Designing a minibinder against RsfS

A tryptophan, set on a strand among leucine, isoleucine and tyrosine side chains, was the landmark of this site on the ribosomal silencing factor RsfS from Clostridia. A loop rich in serine and threonine lay to one side, and a helical stretch bearing aromatic rings to the other. The binder was a helical protein of 85 residues.

Target sequence: MENMISLKDVSAEELAKEITKLLLEKKAQNVKLFDVREKTSVTDFYVNVTGRSGTQVSALADDVAEYTEERDRRPLRIEGRAGNSWLLVDYGDVIVNVFDKPSREFYNFDRHLPEESELDISELVCEVDKKFEINNAKE

Starting binder: MSEEEKEKLEYLRTIFRRMLEKGWIKSKEELDKIISSNDIDKLLDKYVEIARKNNDPDAAIGVVTMVVLGGTPEEVHKRVKKLLQ

This is the structural model for those sequences.
């Protein structure tokens, strides 16, 4: 069990990376992280993921909100509950977009972001994979 | 004004304040003129104007549209296309 670390005063980049790791642990698909601090007025980071179903879309958004609320970081708003095809969780300096697959493809959110803004998450993936191996290891 | 409308106004005003910080709005006086309005549609149009001038990605306009107007992905896409005309 990990130590609970407060997220109240962490940087936007640190918050976005923690959320990305959580979403990877929760088996979100097509996980991408974008640093848009120099590109947009709306936020500093986007975390974009795909859920396998409307149920998973809702569950992933709720998991993110619960995780950060437990660590002193309440989202400002959650939008999209009427449809569960696109939910967004807004922290101000981080926005998490959770799409089902048809909505991700239709809206094509990632294509409208500069390619250079996408961060390499391979280290985060490795951290999550390592944690998975430890949790599944038998003693 | 409803609590929902107040929240949408404050959301847009927060974005305009970030625009001042980024130099997309040149002065506090300009900011104050913009955010003195309570007309959500006018503020959204103004957001798009400044965002396009400063090359804010279309994805950002989509997020703002979603927060302010709501809707399905298809409805948001249609509104974004109209706003970008």
């Amino acid at each position: 069990m990990e130590n609970m670390i407060s997220l109240k005063d962490v940087s936007a980049e640190e918050l976005a990376k923690e959320i990305t790791k959580l979403l990877l642990e929760k088996k979100a698909q097509n996980v991408k992280l974008f640093d848009v601090r120099e590109k947009t007025s709306v936020t500093d980071f986007y975390v974009n993921v795909t859920g396998r179903s409307g149920t998973q879309v809702s569950a992933l958004a709720d998991d993110v909100a619960e995780y950060t609320e437990e660590r002193d970081r309440r989202p400002l708003r959650i939008e999209g509950r009427a449809g569960n095809s696109w939910l967004l969780v807004d922290y101000g300096d981080v926005i998490v977009n959770v799409f089902d697959k048809p909505s991700r493809e239709f809206y094509n959110f990632d294509r409208h972001l500069p390619e250079e803004s996408e961060l390499d998450i391979s280290e985060l993936v490795c951290e999550v994979d390592k944690k998975f191996e430890i949790n599944n290891a038998k003693e | 004004m409803s609590e929902e409308e107040k929240e949408k106004l404050e959301y847009l005003r927060t974005i305009f304040r970030r625009m001042l910080e980024k130099g997309w709005i040149k002065s506090k006086e300009e900011l104050d003129k913009i955010i003195s309005s309570n007309d959500i549609d006018k503020l959204l149009d103004k957001y798009v104007e400044i965002a396009r001038k400063n090359n804010d990605p279309d994805a950002a306009i989509g997020v703002v549209t979603m927060v302010v107007l709501g809707g399905t992905p298809e409805e948001v896409h249609k509104r974004v296309k109209k706003l970008l005309q």

The structures and binding outcomes described here were all predicted by computer, not measured. At the start, the binder's helix 4 lay across the target's Y46, W86 and L88. Helix 1 and nearby loops met the target's T40–D44 loop, and helix 5 reached its F106 and Y107. Each candidate was made from the template, the best design up to that point, and compared with it. All mutations were in the binder.

Candidate 1. With E74→I, the modelled interface was essentially unchanged. The glutamate in helix 5 had rested against the target's F106, whereas isoleucine found no lasting partner. That contact appeared dispensable, and the starting design remained the template.

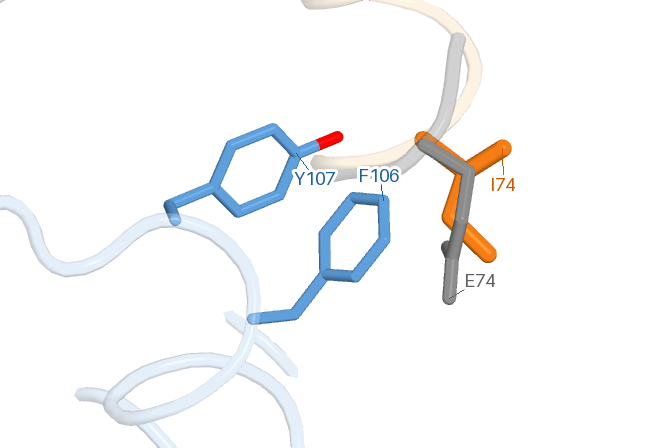
E74→I near target F106 and Y107, with the old side chain gray, the new one orange and target residues blue. Throughout, dashed lines are the polar contacts of just the one model drawn; a bond that most other predictions lack is treated as absent in the text.

Candidate 2. D56→Q + G62→F + V67→G made the modelled interface deteriorate. The loop aspartate had hydrogen-bonded to target T40 and S41, but glutamine held only T40. In helix 4, the new phenylalanine reached target F109, while glycine gave up valine's packing against target R77 and L88. The losses probably outweighed the added ring, although no single mutation could be blamed.

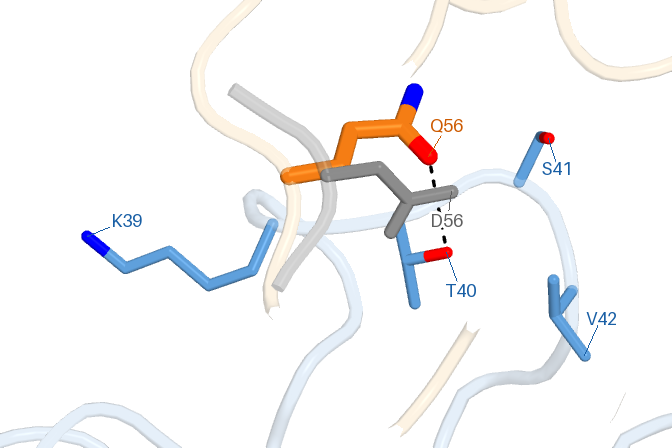
D56→Q beside target T40, S41 and V42.

Candidate 3. The modelled interface deteriorated under Y11→Q + D58→S + A59→M. Tyrosine had lain against target R77, aspartate against H112, and alanine against F109, H112 and L113. Methionine may have been too long for the alanine's place, but the complex could not be predicted reliably enough to tell.

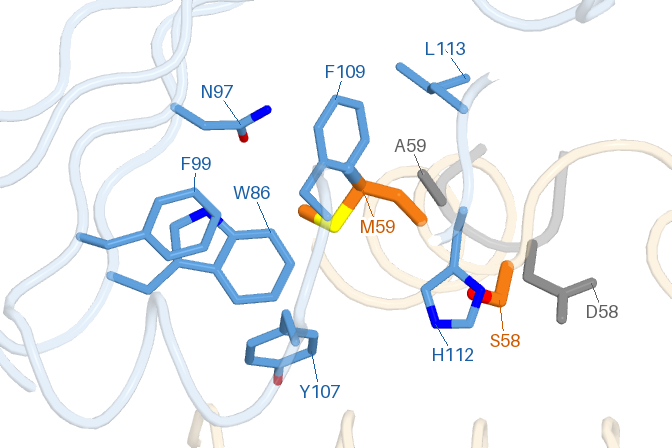
A59→M and D58→S near target F109, H112 and L113.

Candidate 4. N55→G + L69→K + P73→G improved the modelled interface and became the template. Position 55 only grazed target K39, and position 69 had no steady contact before or after. At the start of helix 5, proline had packed against target S85, W86 and S103; glycine instead made a backbone hydrogen bond to Y107. The binder's T72 also reached target A82. Removing the rigid ring may have let this corner settle, though the three mutations were not separated here.

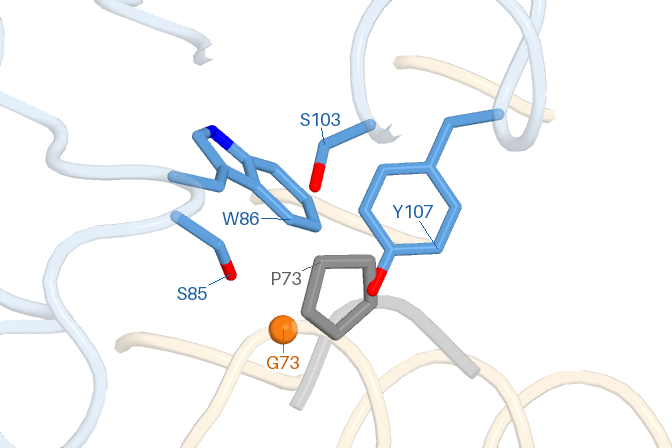
P73→G among target S85, W86, S103 and Y107.

Candidate 5. Y11→M caused the modelled interface to deteriorate. Methionine in helix 1 still touched target R77, but a flat aromatic ring may suit arginine better than a flexible chain does. Farther along the helix, R18 exchanged its hydrogen bonds to the backbone of target S41 and T43 for one to V42, suggesting a disturbed fit.

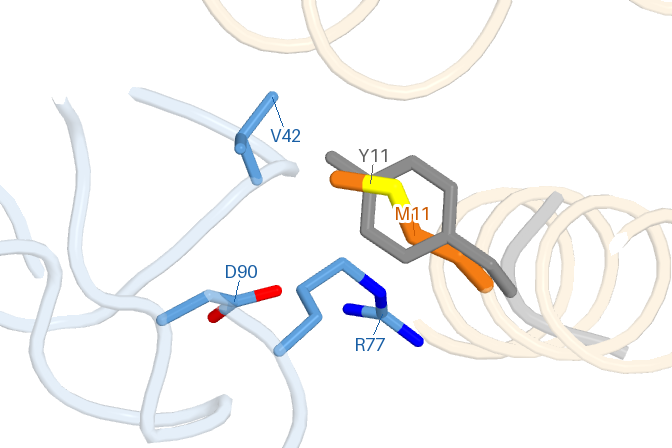
Y11→M with target V42, R77 and D90.

Candidate 6. After K22→L + A60→L + V63→M, the modelled interface deteriorated sharply, and no dependable binding arrangement emerged. Leucine could not supply the lysine's hydrogen bond to the backbone of target R37. The other mutations enlarged helix 4 where alanine had met target V42 and valine had met Y46, L88 and F109, so crowding was a plausible cause.

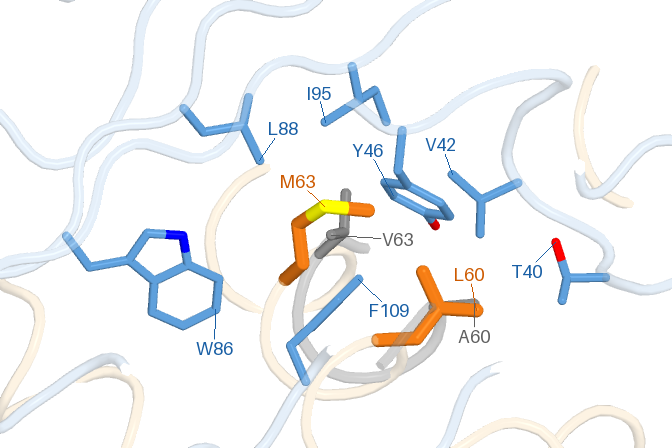
V63→M and A60→L facing target V42, Y46, L88 and F109.

Candidate 7. S36→K + G55→N + K69→L left the modelled interface about level, and the template was retained. Positions 36 and 69 stayed out of steady contact, and 55 still only brushed target K39. Because this reversed two mutations from candidate 4 at no evident cost, P73→G was the likeliest source of that earlier gain.

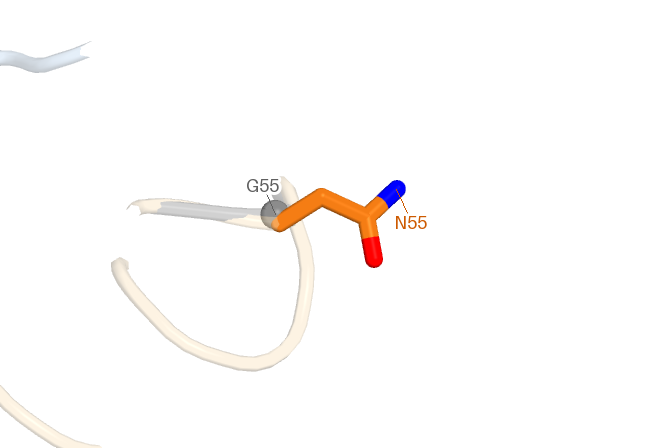
G55→N, with no target residue close enough to be drawn.

Candidate 8. The modelled interface deteriorated severely with V63→W + V67→W + H77→V. The valines had fitted against the target's strands around L88, and the histidine against its F106 and Y107. Two tryptophans probably overfilled the space under helix 4, but the placement of the binder was too uncertain to confirm this.

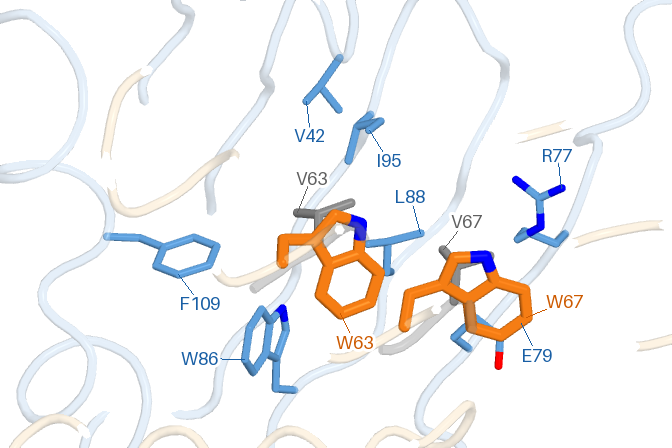
V63→W and V67→W opposite target R77, W86, L88 and I95.

Candidate 9. G55→Y + D56→V + A59→E brought a large deterioration in the modelled interface. Tyrosine found no partner, and valine lost the aspartate's hydrogen bonds to target T40 and S41. Glutamate bonded to target N48 and N97 but placed a charge against F109, and the binder's A60 lost touch with target V42. The new bonds evidently did not compensate for the combined disruption.

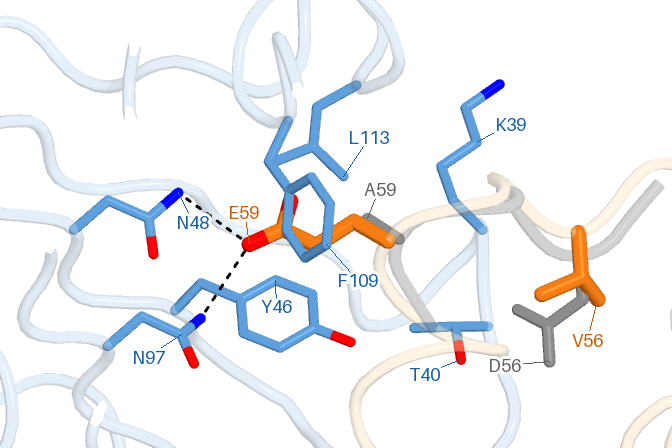
A59→E and D56→V near target T40, N48, N97 and F109.

Candidate 10. With R18→V alone, the modelled interface deteriorated greatly. This arginine in helix 1 had hydrogen-bonded to the backbone of target S41 and T43 and formed a salt bridge with D44. Valine merely touched S41, and backbone bonds from helix 5 to target Y107 also disappeared. Arginine's reach and charged tip appeared to anchor the binder to the loop.

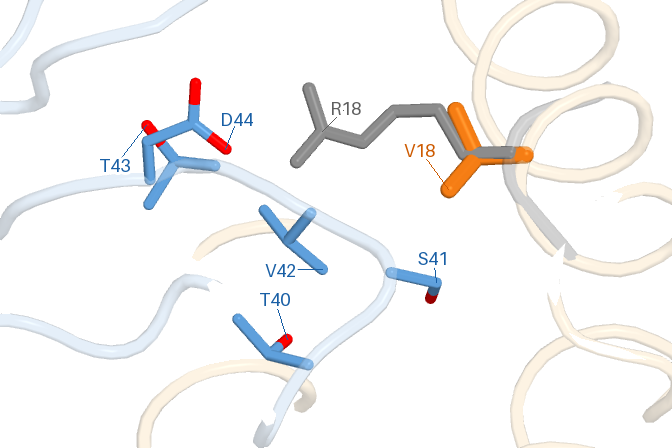
R18→V beside target S41, T43 and D44.

Candidate 11. Y47→F improved the modelled interface and was carried forward. Both rings packed from helix 3 against target V42, and removing the hydroxyl may have suited that nonpolar neighbor. The contacts did not explain the gain, however, since the binder's K22 and V63 both lost some of theirs.

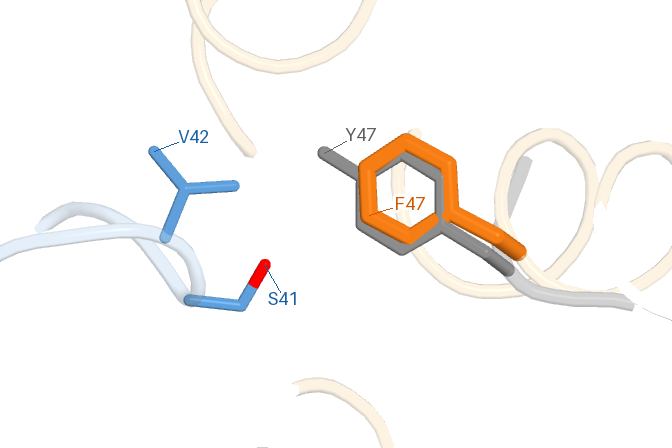
Y47→F next to target S41 and V42.

Candidate 12. Under I15→V + R18→M + A60→S, the modelled interface deteriorated markedly. The binder adopted a different pose, in which positions 15 and 18 left the target's S41 loop for its Y107 and F106, and position 60 lost target V42. Removal of the arginine was the natural suspect after candidate 10, but it was not isolated here.

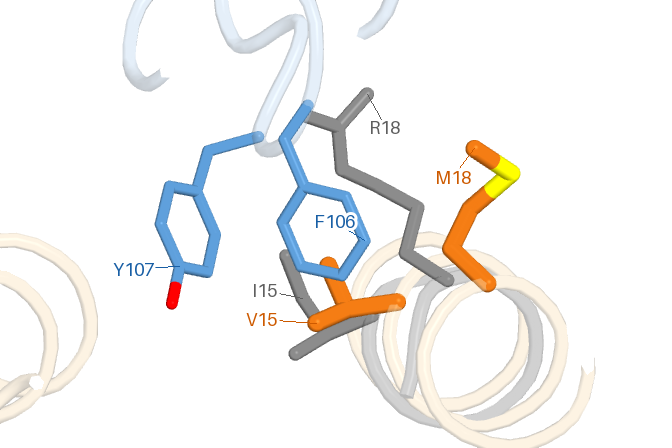
R18→M and I15→V near target F106 and Y107, with the old binder laid onto the new pose.

Candidate 13. I15→V + F47→Y + D56→N made the modelled interface deteriorate. Position 15 still only skimmed target S41 and V42. Asparagine abandoned the aspartate's hydrogen bonds to target T40 and S41 for one to the backbone of H112, hinting that the loop preferred a carboxylate. Restoring tyrosine also undid a favorable mutation, so the cause remained ambiguous.

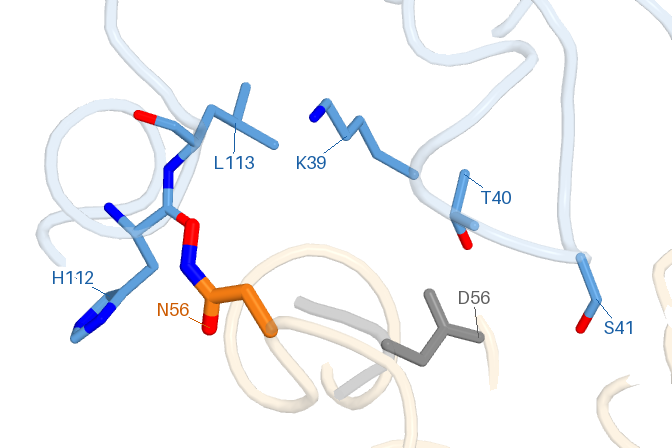
D56→N with target T40, S41 and H112.

Candidate 14. The modelled interface deteriorated with T72→S. The loop threonine had nestled against target A82 and G83, whereas serine made no steady contact. The binder shifted, and its R18, K22 and W24 lost contacts with target T40 or S41. One methyl group thus seemed to help position the whole binder.

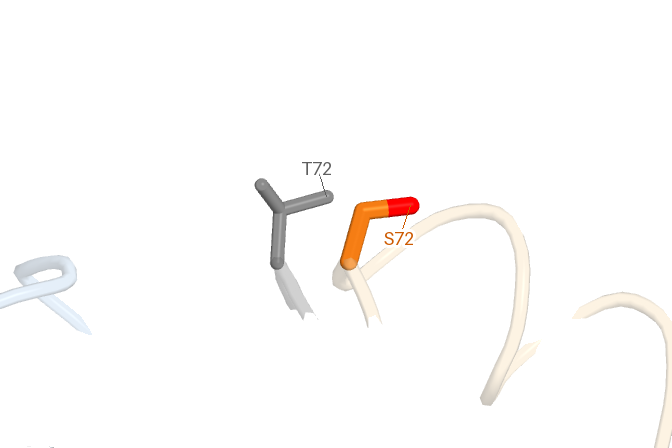
T72→S, with the old binder laid onto the new pose and no target residue close enough to be drawn.

Candidate 15. R18→H + D56→E + E74→R led to a steep deterioration of the modelled interface. Glutamate preserved the aspartate's bonds to target T40 and S41, and position 74 had little contact to lose. Histidine still bonded to the backbone of target S41 but no longer engaged T43 or D44. This again pointed to the missing arginine, without isolating it.

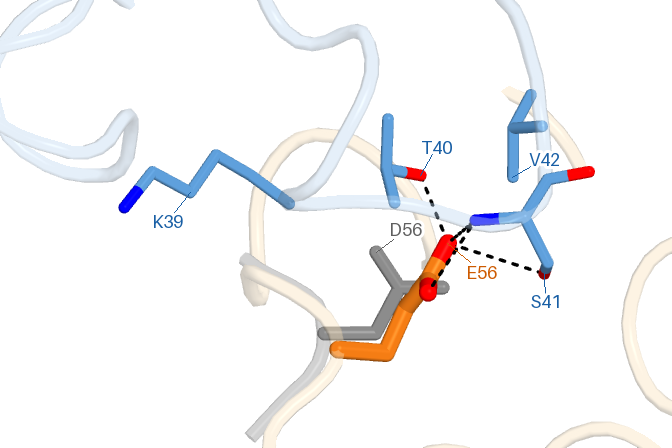
D56→E beside target T40, S41 and V42.

Candidate 16. A60→S improved the modelled interface, giving a new template. Serine in helix 4 kept the packing against target V42 and added hydrogen bonds to T40 and Y46. A small hydroxyl apparently satisfied these polar neighbors without crowding them. The same mutation had been present in candidate 12, where its companions probably masked its value.

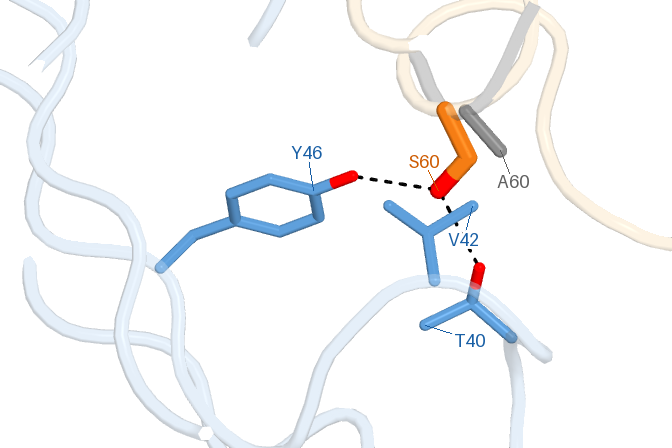
A60→S among target T40, V42 and Y46.

Candidate 17. With K22→W, the modelled interface deteriorated. Tryptophan in helix 1 spread along target E38 through S41, but lysine's hydrogen bond to the backbone of R37 was gone, and the binder's W24 no longer touched T40. Broader coverage seemed a poor exchange for a slender polar side chain at this loop.

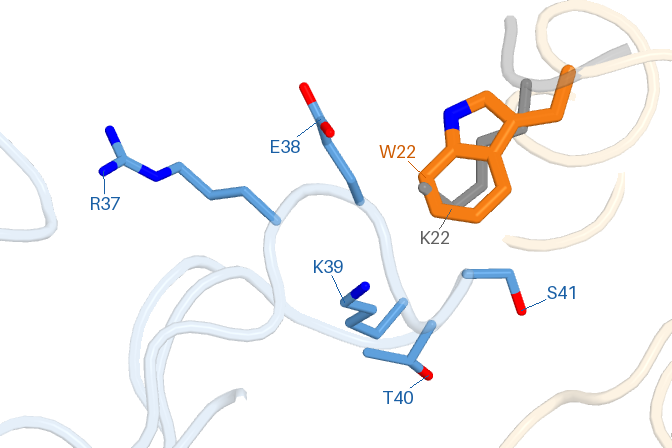
K22→W along target R37 through S41.

Candidate 18. V64→E made the modelled interface deteriorate heavily. Both side chains touched target V42 from helix 4, so the contacts alone did not account for the result. The likely cost was confining a carboxylate against a nonpolar group that could not replace its bonds to water.

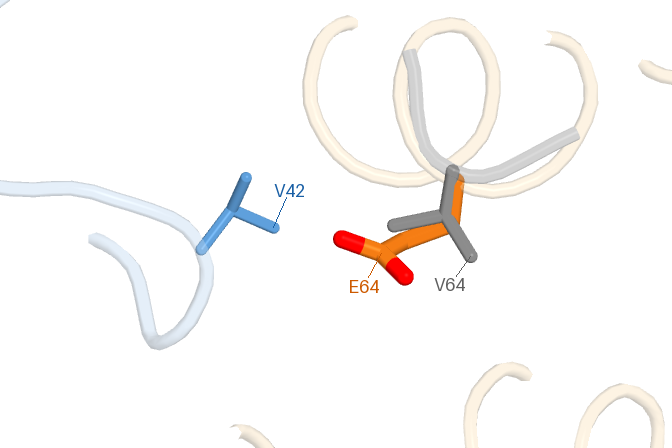
V64→E against target V42.

Candidate 19. S36→K + D58→L + A59→V improved the modelled interface and was adopted. Position 36 remained away from the target, while leucine kept the aspartate's contact with target H112. Valine packed against target Y46 and F109, where alanine had met F109 and L113, and the binder's V63 moved from F109 to I95. A more hydrophobic start to helix 4 probably suited these rings, although neither mutation there was tested alone.

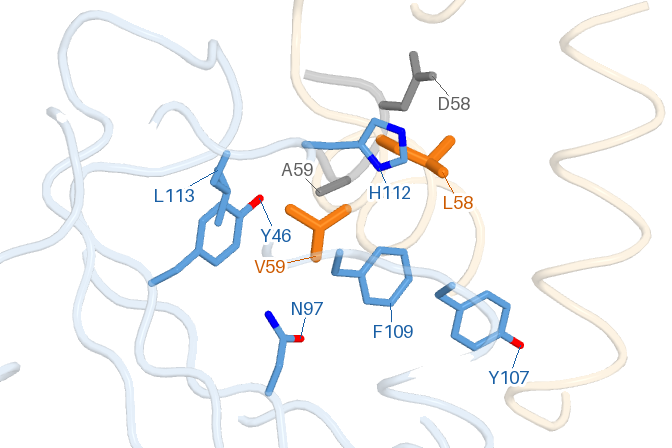
A59→V and D58→L near target Y46, F109 and H112.

Candidate 19 was the best design overall, with a confidently modelled interface and predicted binding far better than that of the start. It carried S36→K + Y47→F + N55→G + D58→L + A59→V + A60→S + L69→K + P73→G.

Final binder: MSEEEKEKLEYLRTIFRRMLEKGWIKSKEELDKIIKSNDIDKLLDKFVEIARKNGDPLVSIGVVTMVVKGGTGEEVHKRVKKLLQ

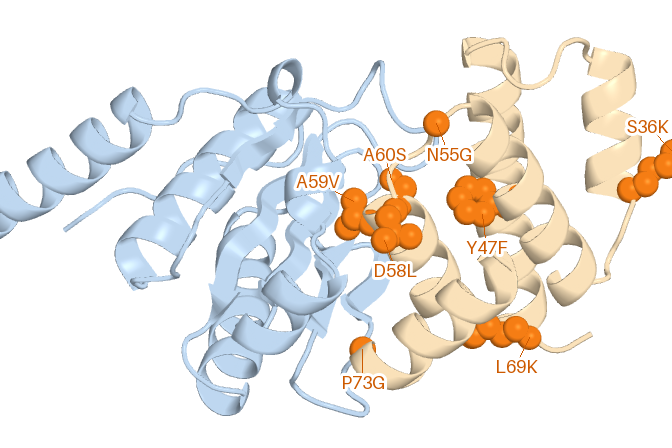
The final complex, with the target pale blue, the binder pale orange and side chains that differed from the start as orange spheres.

The predictions favored a binder that held the target's T40–D44 loop with precise polar contacts. Arginine at binder position 18 had the strongest support, joined by lysine at 22, serine at 60 and probably aspartate at 56. Target V42 was best met by nonpolar side chains, phenylalanine at binder position 47 and valine at 64.

Across the target's strands and aromatic rings, the predictions favored moderate hydrophobic bulk: leucine at binder position 58 and valines at 59, 63 and 67, though the evidence came from combined mutations. At the edges they favored tyrosine at 11 against target R77, threonine at 72 against target A82 and G83, and probably glycine at 73. The changes to avoid were replacing the binder's R18, putting a charge against target V42, trading the lysine at 22 for a large ring and, less certainly, crowding the target-facing side of helix 4.